The target is a polymerase beta nucleotidyltransferase domain-containing protein.

Target sequence: MEQSIVIKNLANILEQSNISYHFDASTSVFIHGIDFEMDDIDIVFMYSEREKVKEVFKDYKMSLSERVCEIGLEYFFIEVEGQQVHCLFYESSKAINQDEFNKDAEVLLIDGQKMMVQSLEFYLKYSRDKQKLKPRIREYLAQR

Starting nanobody, numbered sequentially along the chain: EVQLVESGGGLVQAGGSLRLSCVASGIDIDDAILAWYRQPPGNERDWVATIFREVIAYADSVKGRFTVSRDNAKNTLYLQMNSLEPEDTATYYCWDRGNKIWGQGTLVTVSS

In silico complex, binder last:
């Protein structure tokens, strides 16, 4: 299934479940309208949501959770309509402050679907830009 | 196939510095959860540092002396080691958590 359709379906499930999240990494760039092919769909969640996320997606093919205690990270993958989804959960005491969780995230409305999405400015500041998206992001921002 | 190749080890006097490199192939280091471990002679491997995206964590024993960095153009992870002590003598390994792949290791010997 196309990545854009899978993202819309994921956002619908997450919004209806009242889960705190945002699309992140290159997925955030894609949702903002810069065209390229992603490897994974990246979603960052509030750490407290991890059991709720597992329950909501229990009928999907799901990897075992991996814990990286030294950086306060738990993650797993789910397969949704042929797309791999990388679900990341950060403890505020290790990696990010929970008060800052959605500090830079934006609410977007994409084809009638509300989505929480990390900002392009955040990507410019923090990403290492493996797909060489930053020049395209700067051009995009300059034109709006 | 994922491969990690460490280099830059050698003999250095206490108080000295070394920079270790880990060249990756088959993965993009910017999206990988990468770590440095070290194995002192006759001991188990000890965690040194982990890097994922913008997040870096260090073992207490190296904090302030060691710095992890990446060069995405060279797909290379670095460990800058300053103020080296004899207790830092070990074989240093690069680790890719996602694929569970170790490098071959590079030996660091710190003489007193």
């Amino acid at each position: 299934m196309e990545q854009s359709i899978v993202i819309k379906n994921l956002a619908n499930i997450l919004e209806q479940s009242n889960i705190s999240y945002h699309f992140d990494a290159s997925t955030s760039v894609f949702i903002h309208g810069i065209d390229f092919e992603m490897d994974d769909i990246d979603i960052v969640f509030m750490y407290s949501e991890r059991e709720k996320v597992k329950e909501v997606f229990k009928d999907y093919k799901m990897s075992l959770s991996e814990r990286v205690c030294e950086i306060g990270l738990e993650y797993f993958f789910i397969e949704v309509e042929g797309q791999q989804v990388h679900c990341l959960f950060y403890e505020s005491s290790k990696a990010i402050n929970q008060d800052e969780f959605n500090k830079d995230a934006e609410v977007l409305l994409i084809d009638g679907q509300k989505m929480m999405v990390q900002s392009l400015e955040f990507y410019l500041k923090y990403s290492r830009d493996k797909q060489k998206l930053k020049p395209r992001i700067r051009e995009y921002l300059a034109q709006r | 196939e994922v491969q990690l190749v460490e280099s830059g080890g050698g003999l250095v006097q206490a108080g000295g510095s070394l920079r270790l490199s880990c060249v990756a192939s088959g993965i993009d280091i910017d999206d990988a959860i990468l770590a440095w471990y070290r194995q002192p002679p006759g001991n188990e491997r000890d965690w040194v540092a982990t890097i994922f995206r913008e997040v870096i964590a260090y073992a207490d024993s190296v904090k302030g002396r060691f710095t992890v960095s990446r060069d995405n153009a060279k797909n290379t992870l670095y460990l800058q080691m300053n103020s080296l002590e004899p207790e830092d003598t070990a074989t240093y390994y690069c680790w890719d958590r996602g694929n569970k792949i170790w490098g071959q290791g590079t030996l660091v010997t710190v003489s007193s």

All structures and binding outcomes here were predicted computationally rather than measured.

The first design made the substitution R97Y in CDR3 and was expected to surpass the starting nanobody in binding. Arg97 had rested against target Val68 and hydrogen-bonded to the backbone of target Arg67. Tyr97 kept the Val68 contact and bonded instead to target Glu70, which lost its contacts with binder Thr50. A ring tipped with a hydroxyl plausibly suited this pairing of a hydrophobic residue and an acid. This became the parent sequence.

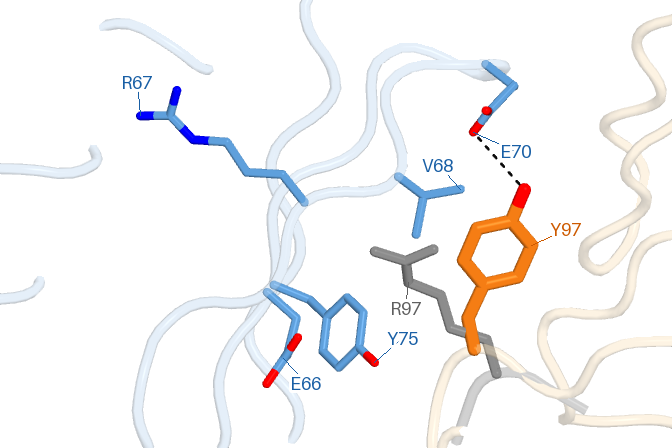
R97Y near target Arg67, Val68 and Glu70, with the old side chain in gray, the new one in orange and target residues in blue. In every panel, a dashed line is a polar contact in that particular model; the text goes by what most predictions agree on, which may be fewer bonds.

Next came R53L in CDR2, a large predicted regression from the parent sequence. Arg53 had formed a salt bridge with target Asp42, whereas leucine offered only nonpolar contact with target Ala25. Binder Asp28 also lost its salt bridge to target Lys130, and binder Asp30 its packing against target Arg128. The small hydrophobic contact apparently could not repay those losses, and Arg53 stayed.

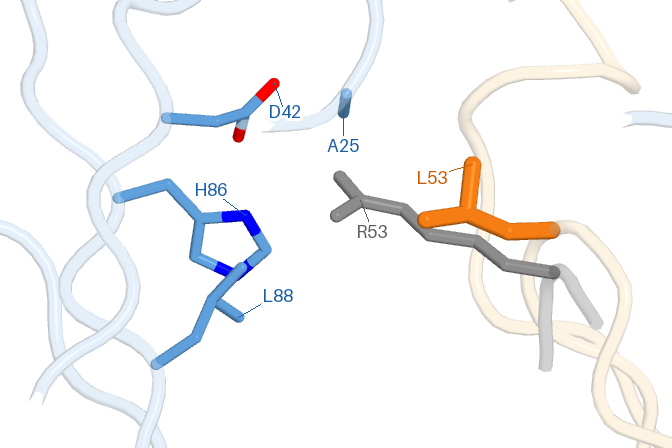
R53L beside target Ala25 and Asp42.

With D30K in CDR1 and K100R in CDR3, modelled affinity fell sharply. In the parent sequence, Asp30 had paired with target Arg128 and touched target Lys130, while Lys100 had paired with target Glu66. The variant could not be placed reliably, so its contacts were unknown. A lysine facing two basic residues may have been repelled, but neither substitution was tested alone. Both were dropped.

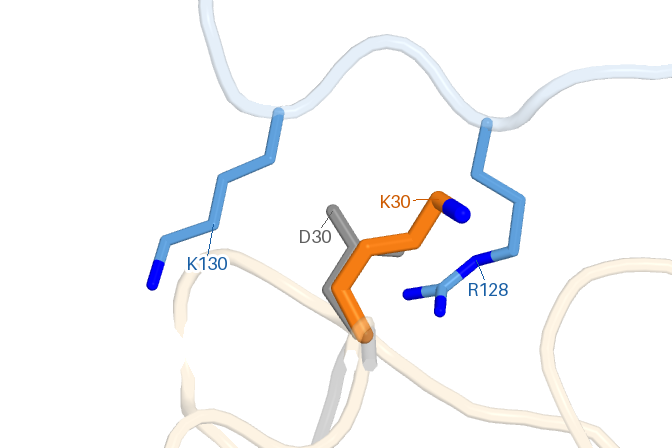
D30K laid onto the parent sequence's pose, near target Arg128 and Lys130.

The design carrying R53N was predicted to underperform the parent sequence by a wide margin. Asn53 only grazed target Ala25, the bridge to target Asp42 disappeared, and binder Asp28 and Asp30 lost the same contacts as with leucine. Polarity alone seemed no replacement for arginine's reach and positive charge.

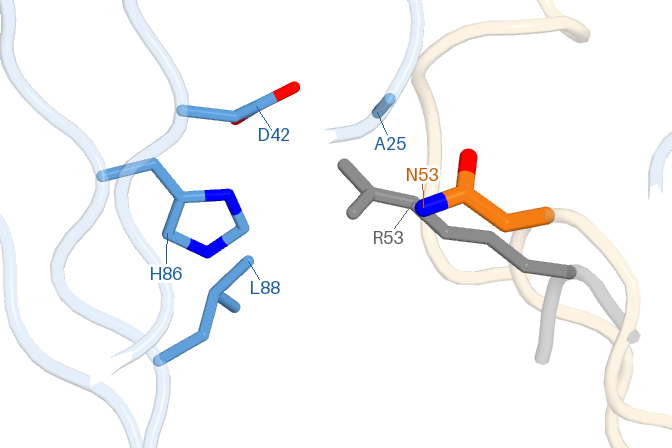
R53N with target Ala25, Asp42, His86 and Leu88.

The N99S variant, altered in CDR3, was computed to bind about as strongly as the parent sequence. Neither asparagine nor serine made a lasting contact with the target, which probably explained the indifference. Asn99 was retained.

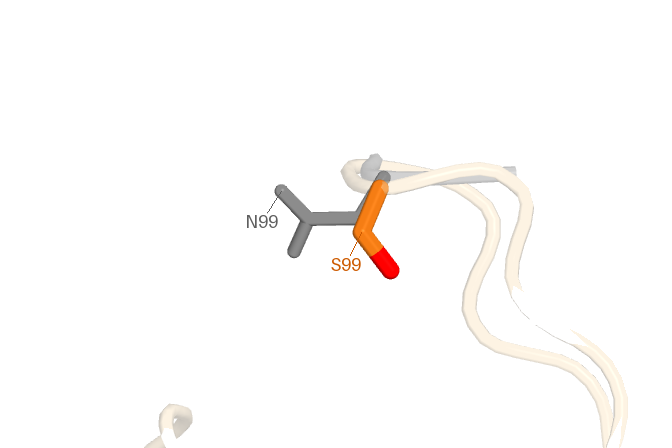
N99S, with no target residue close enough to be drawn.

Given R53Q and Y97F together, binding was expected to fall far short of the parent sequence. No dependable pose emerged. Chemically, glutamine lacked the charge that had paired with target Asp42, and phenylalanine lacked the hydroxyl for bonding to target Glu70. The earlier Arg53 substitutions suggested that the first loss could have been enough, leaving the cost of Y97F unknown.

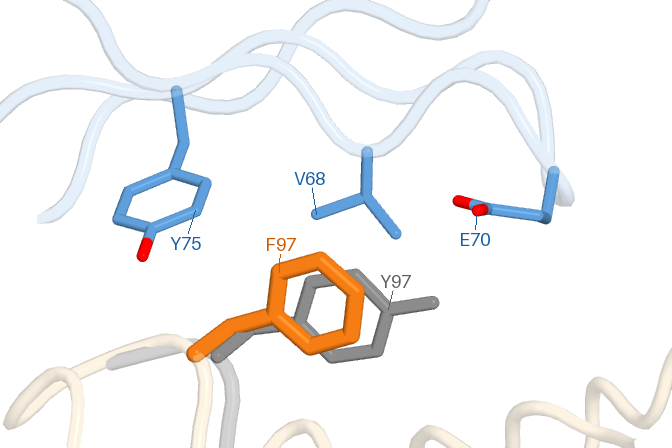
Y97F near target Val68, Glu70 and Tyr75.

Combining R53L with E54F in CDR2 gave a steep predicted decline. Glu54 had only brushed target Phe122 and Tyr126, while Phe54 settled against both rings and target Ser127. However, Leu53 again traded the bridge to target Asp42 for contact with Ala25, and binder Asp28 lost its bridge to target Lys130. Whatever the aromatic packing contributed, it did not rescue a design lacking Arg53.

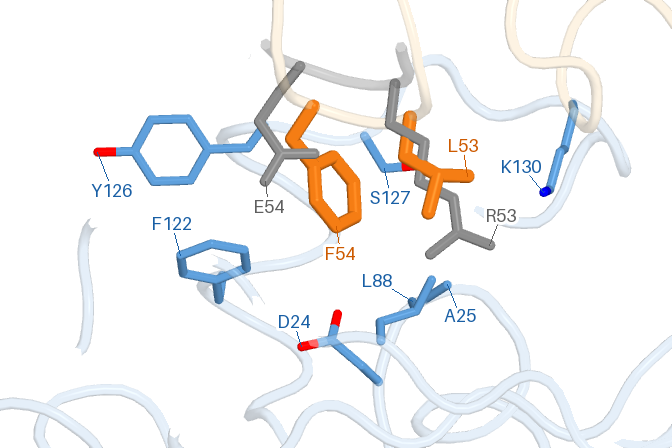
E54F and R53L among target Ala25, Phe122, Tyr126 and Ser127.

With F52G and E54D, both in CDR2, predicted affinity dropped heavily. Phe52 had nestled against target Ile71, Leu73 and Leu88, whereas Glu54 had made only glancing contacts. The variant's binding geometry was uncertain. Removing a ring from that hydrophobic patch, and perhaps loosening the loop with glycine, seemed the likelier cause, although the pair could not be separated. Neither was kept.

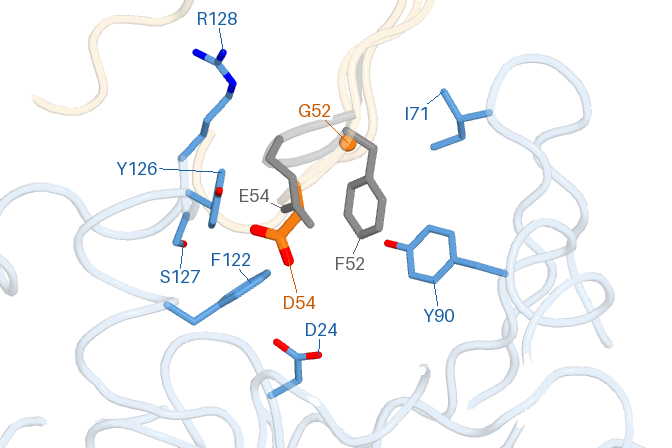
F52G and E54D near target Ile71, Tyr90, Phe122 and Tyr126.

The D31E variant in CDR1 was predicted to bind about as well as the parent sequence. Asp31 had sat near another acid, target Asp39, and the longer glutamate lay against target Lys130 and formed a salt bridge with it. That looked favorable, so the contacts did not explain the flat result. The parent sequence kept Asp31.

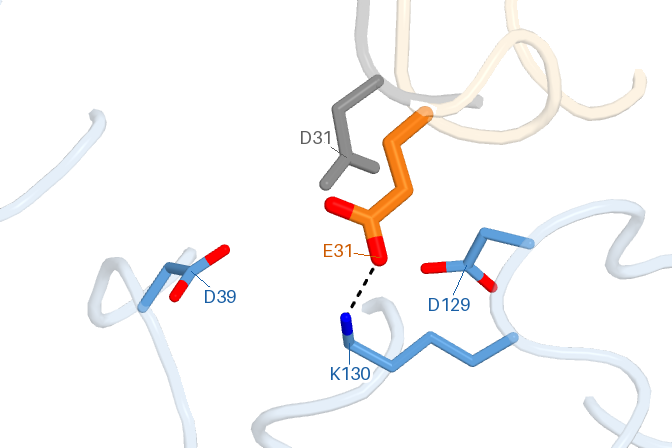
D31E with target Asp39, Asp129 and Lys130.

Given G98F in CDR3, the design was expected to bind better than the parent sequence. Gly98 had scarcely reached target Tyr75, but phenylalanine packed against target Tyr75, Phe77 and His86. Elsewhere, binder Trp47 in the framework and Thr50 in CDR2 gained hydrogen bonds to target Glu70. The ring probably covered an aromatic surface that glycine had left unused. G98F joined R97Y in the parent sequence.

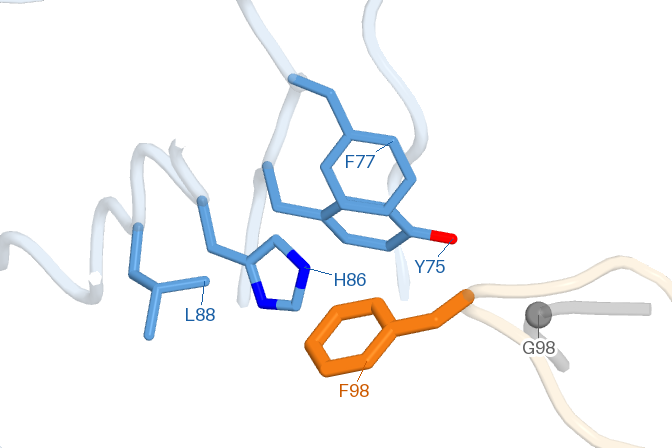
G98F beside target Tyr75, Phe77 and His86.

Then came F98H, a predicted step backward. Histidine replaced the packing against three target rings with a hydrogen bond to target Tyr75. Binder Tyr37 gained a hydrogen bond to target Glu70, but binder Trp47 and Thr50 lost theirs. A smaller, more polar ring appeared less suited to this patch, so Phe98 stayed.

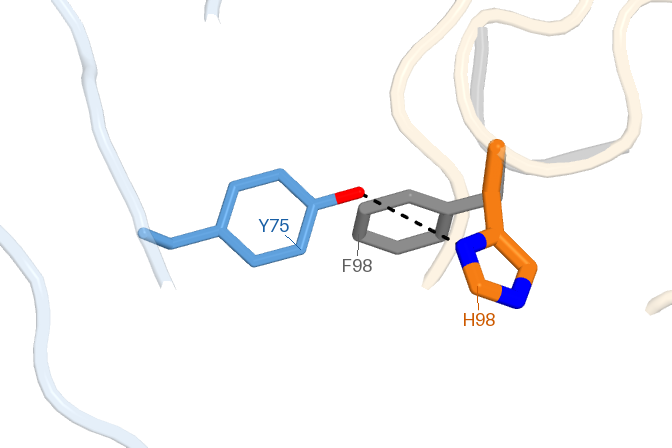
F98H beside target Tyr75, with the old binder laid onto the new pose.

The design with F98L greatly underperformed the parent sequence in modelled binding. Leucine still touched target Tyr75 and Phe77 but missed His86, and the hydrogen bonds from binder Trp47 and Thr50 to target Glu70 vanished again. Hydrophobicity alone seemed insufficient, with the size and flat face of phenylalanine probably mattering too.

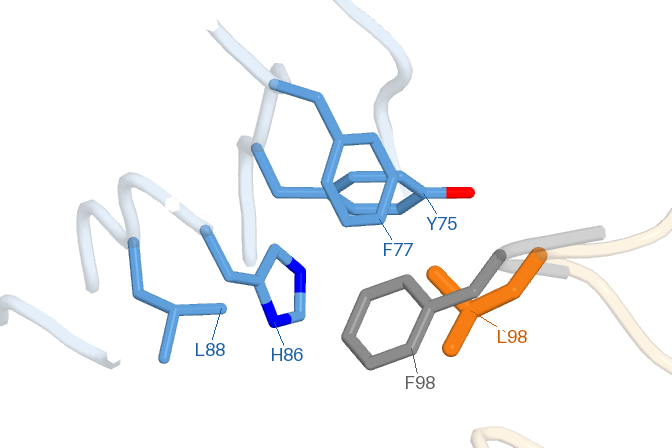
F98L with target Tyr75, Phe77, His86 and Leu88.

The variant pairing D31E in CDR1 with V55N in CDR2 was predicted to bind more strongly. Here Asp31 had bridged to target Lys130 while lying near target Asp39 and Asp129. Glu31 gave up the bridge and left those acids, although it approached target Asp42. Asn55 contacted target Ile71, as valine had. Reduced repulsion was possible, but the contacts offered no clear explanation. D31E had been neutral only in an earlier background, before Phe98, so the gain could not safely be assigned to V55N. Both entered the parent sequence.

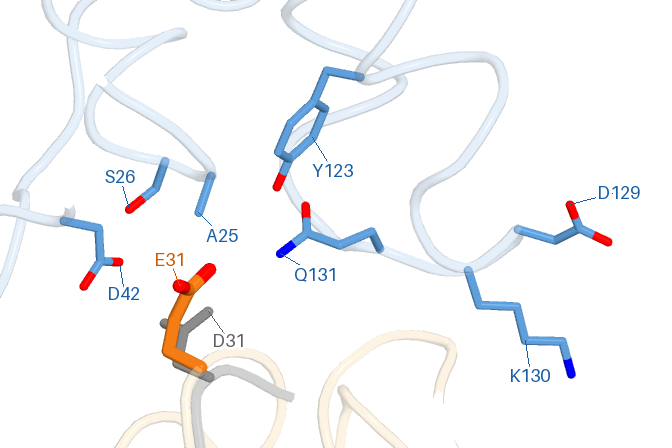
D31E near target Asp42, Asp129 and Lys130.

Given D28N in CDR1 and F98I in CDR3, the design was expected to fall short of the new parent sequence. Asp28 had formed a salt bridge with target Lys132, whereas neutral Asn28 found no stable partner. Ile98, like leucine, reached target Tyr75 and Phe77 but not His86, and binder Trp47 and Thr50 lost their hydrogen bonds to target Glu70. New contacts from binder Phe52 and Asn55 to target Tyr90, and from binder Glu54 to target Tyr126, apparently did not compensate. Either substitution could have contributed, and both were discarded.

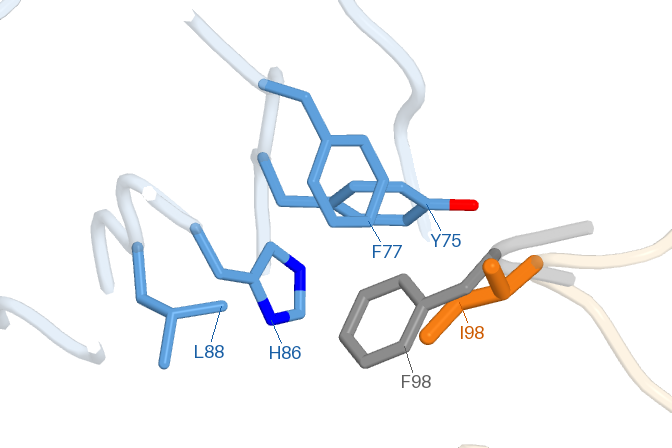
F98I near target Tyr75, Phe77 and His86.

With E31D and N55S, computed affinity decreased. Asp31 recovered the salt bridge to target Lys130 but lay near target Asp39 as well as Asp42. Ser55 kept the contact with target Ile71. Extra repulsion or the smaller side chain at position 55 might have been responsible, though the contacts did not settle which. The parent sequence was unchanged.

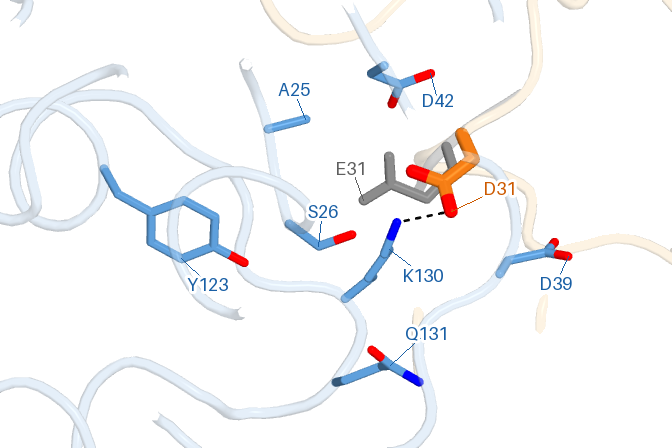
E31D with target Asp39, Asp42 and Lys130.

The best design overall carried D31E, V55N, R97Y and G98F. It had a confidently modelled interface and was predicted to bind far better than the starting nanobody.

Final sequence: EVQLVESGGGLVQAGGSLRLSCVASGIDIDEAILAWYRQPPGNERDWVATIFRENIAYADSVKGRFTVSRDNAKNTLYLQMNSLEPEDTATYYCWDYFNKIWGQGTLVTVSS

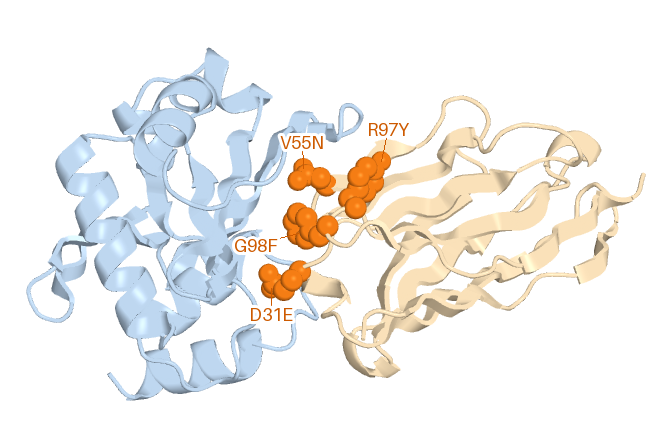
The final complex, with the target in pale blue, the binder in pale orange and side chains that differ from the start as orange spheres.

For this target, the predictions favored aromatic residues in CDR3: a tyrosine at binder position 97 to reach target Val68 and Glu70, and a phenylalanine at 98 to cover target Tyr75, Phe77 and His86. In CDR2 they favored a long, positive Arg53 opposite target Asp42 and, on less direct evidence, Phe52 against target Ile71, Leu73 and Leu88. Around that core, the best design kept hydrogen bonds from binder Trp47 and Thr50 to target Glu70, and salt bridges from binder Asp28, Asp30 and Lys100 to target Lys132, Arg128 and Glu66, respectively. Binder Glu31 and Asn55 were favored as a pair, while position 99 tolerated serine. The predictions argued most clearly against neutral replacements for Arg53 and against histidine or aliphatic side chains in place of Phe98. More tentatively, they disfavored stripping the ring from position 52 or removing the negative charges at 28 and 30.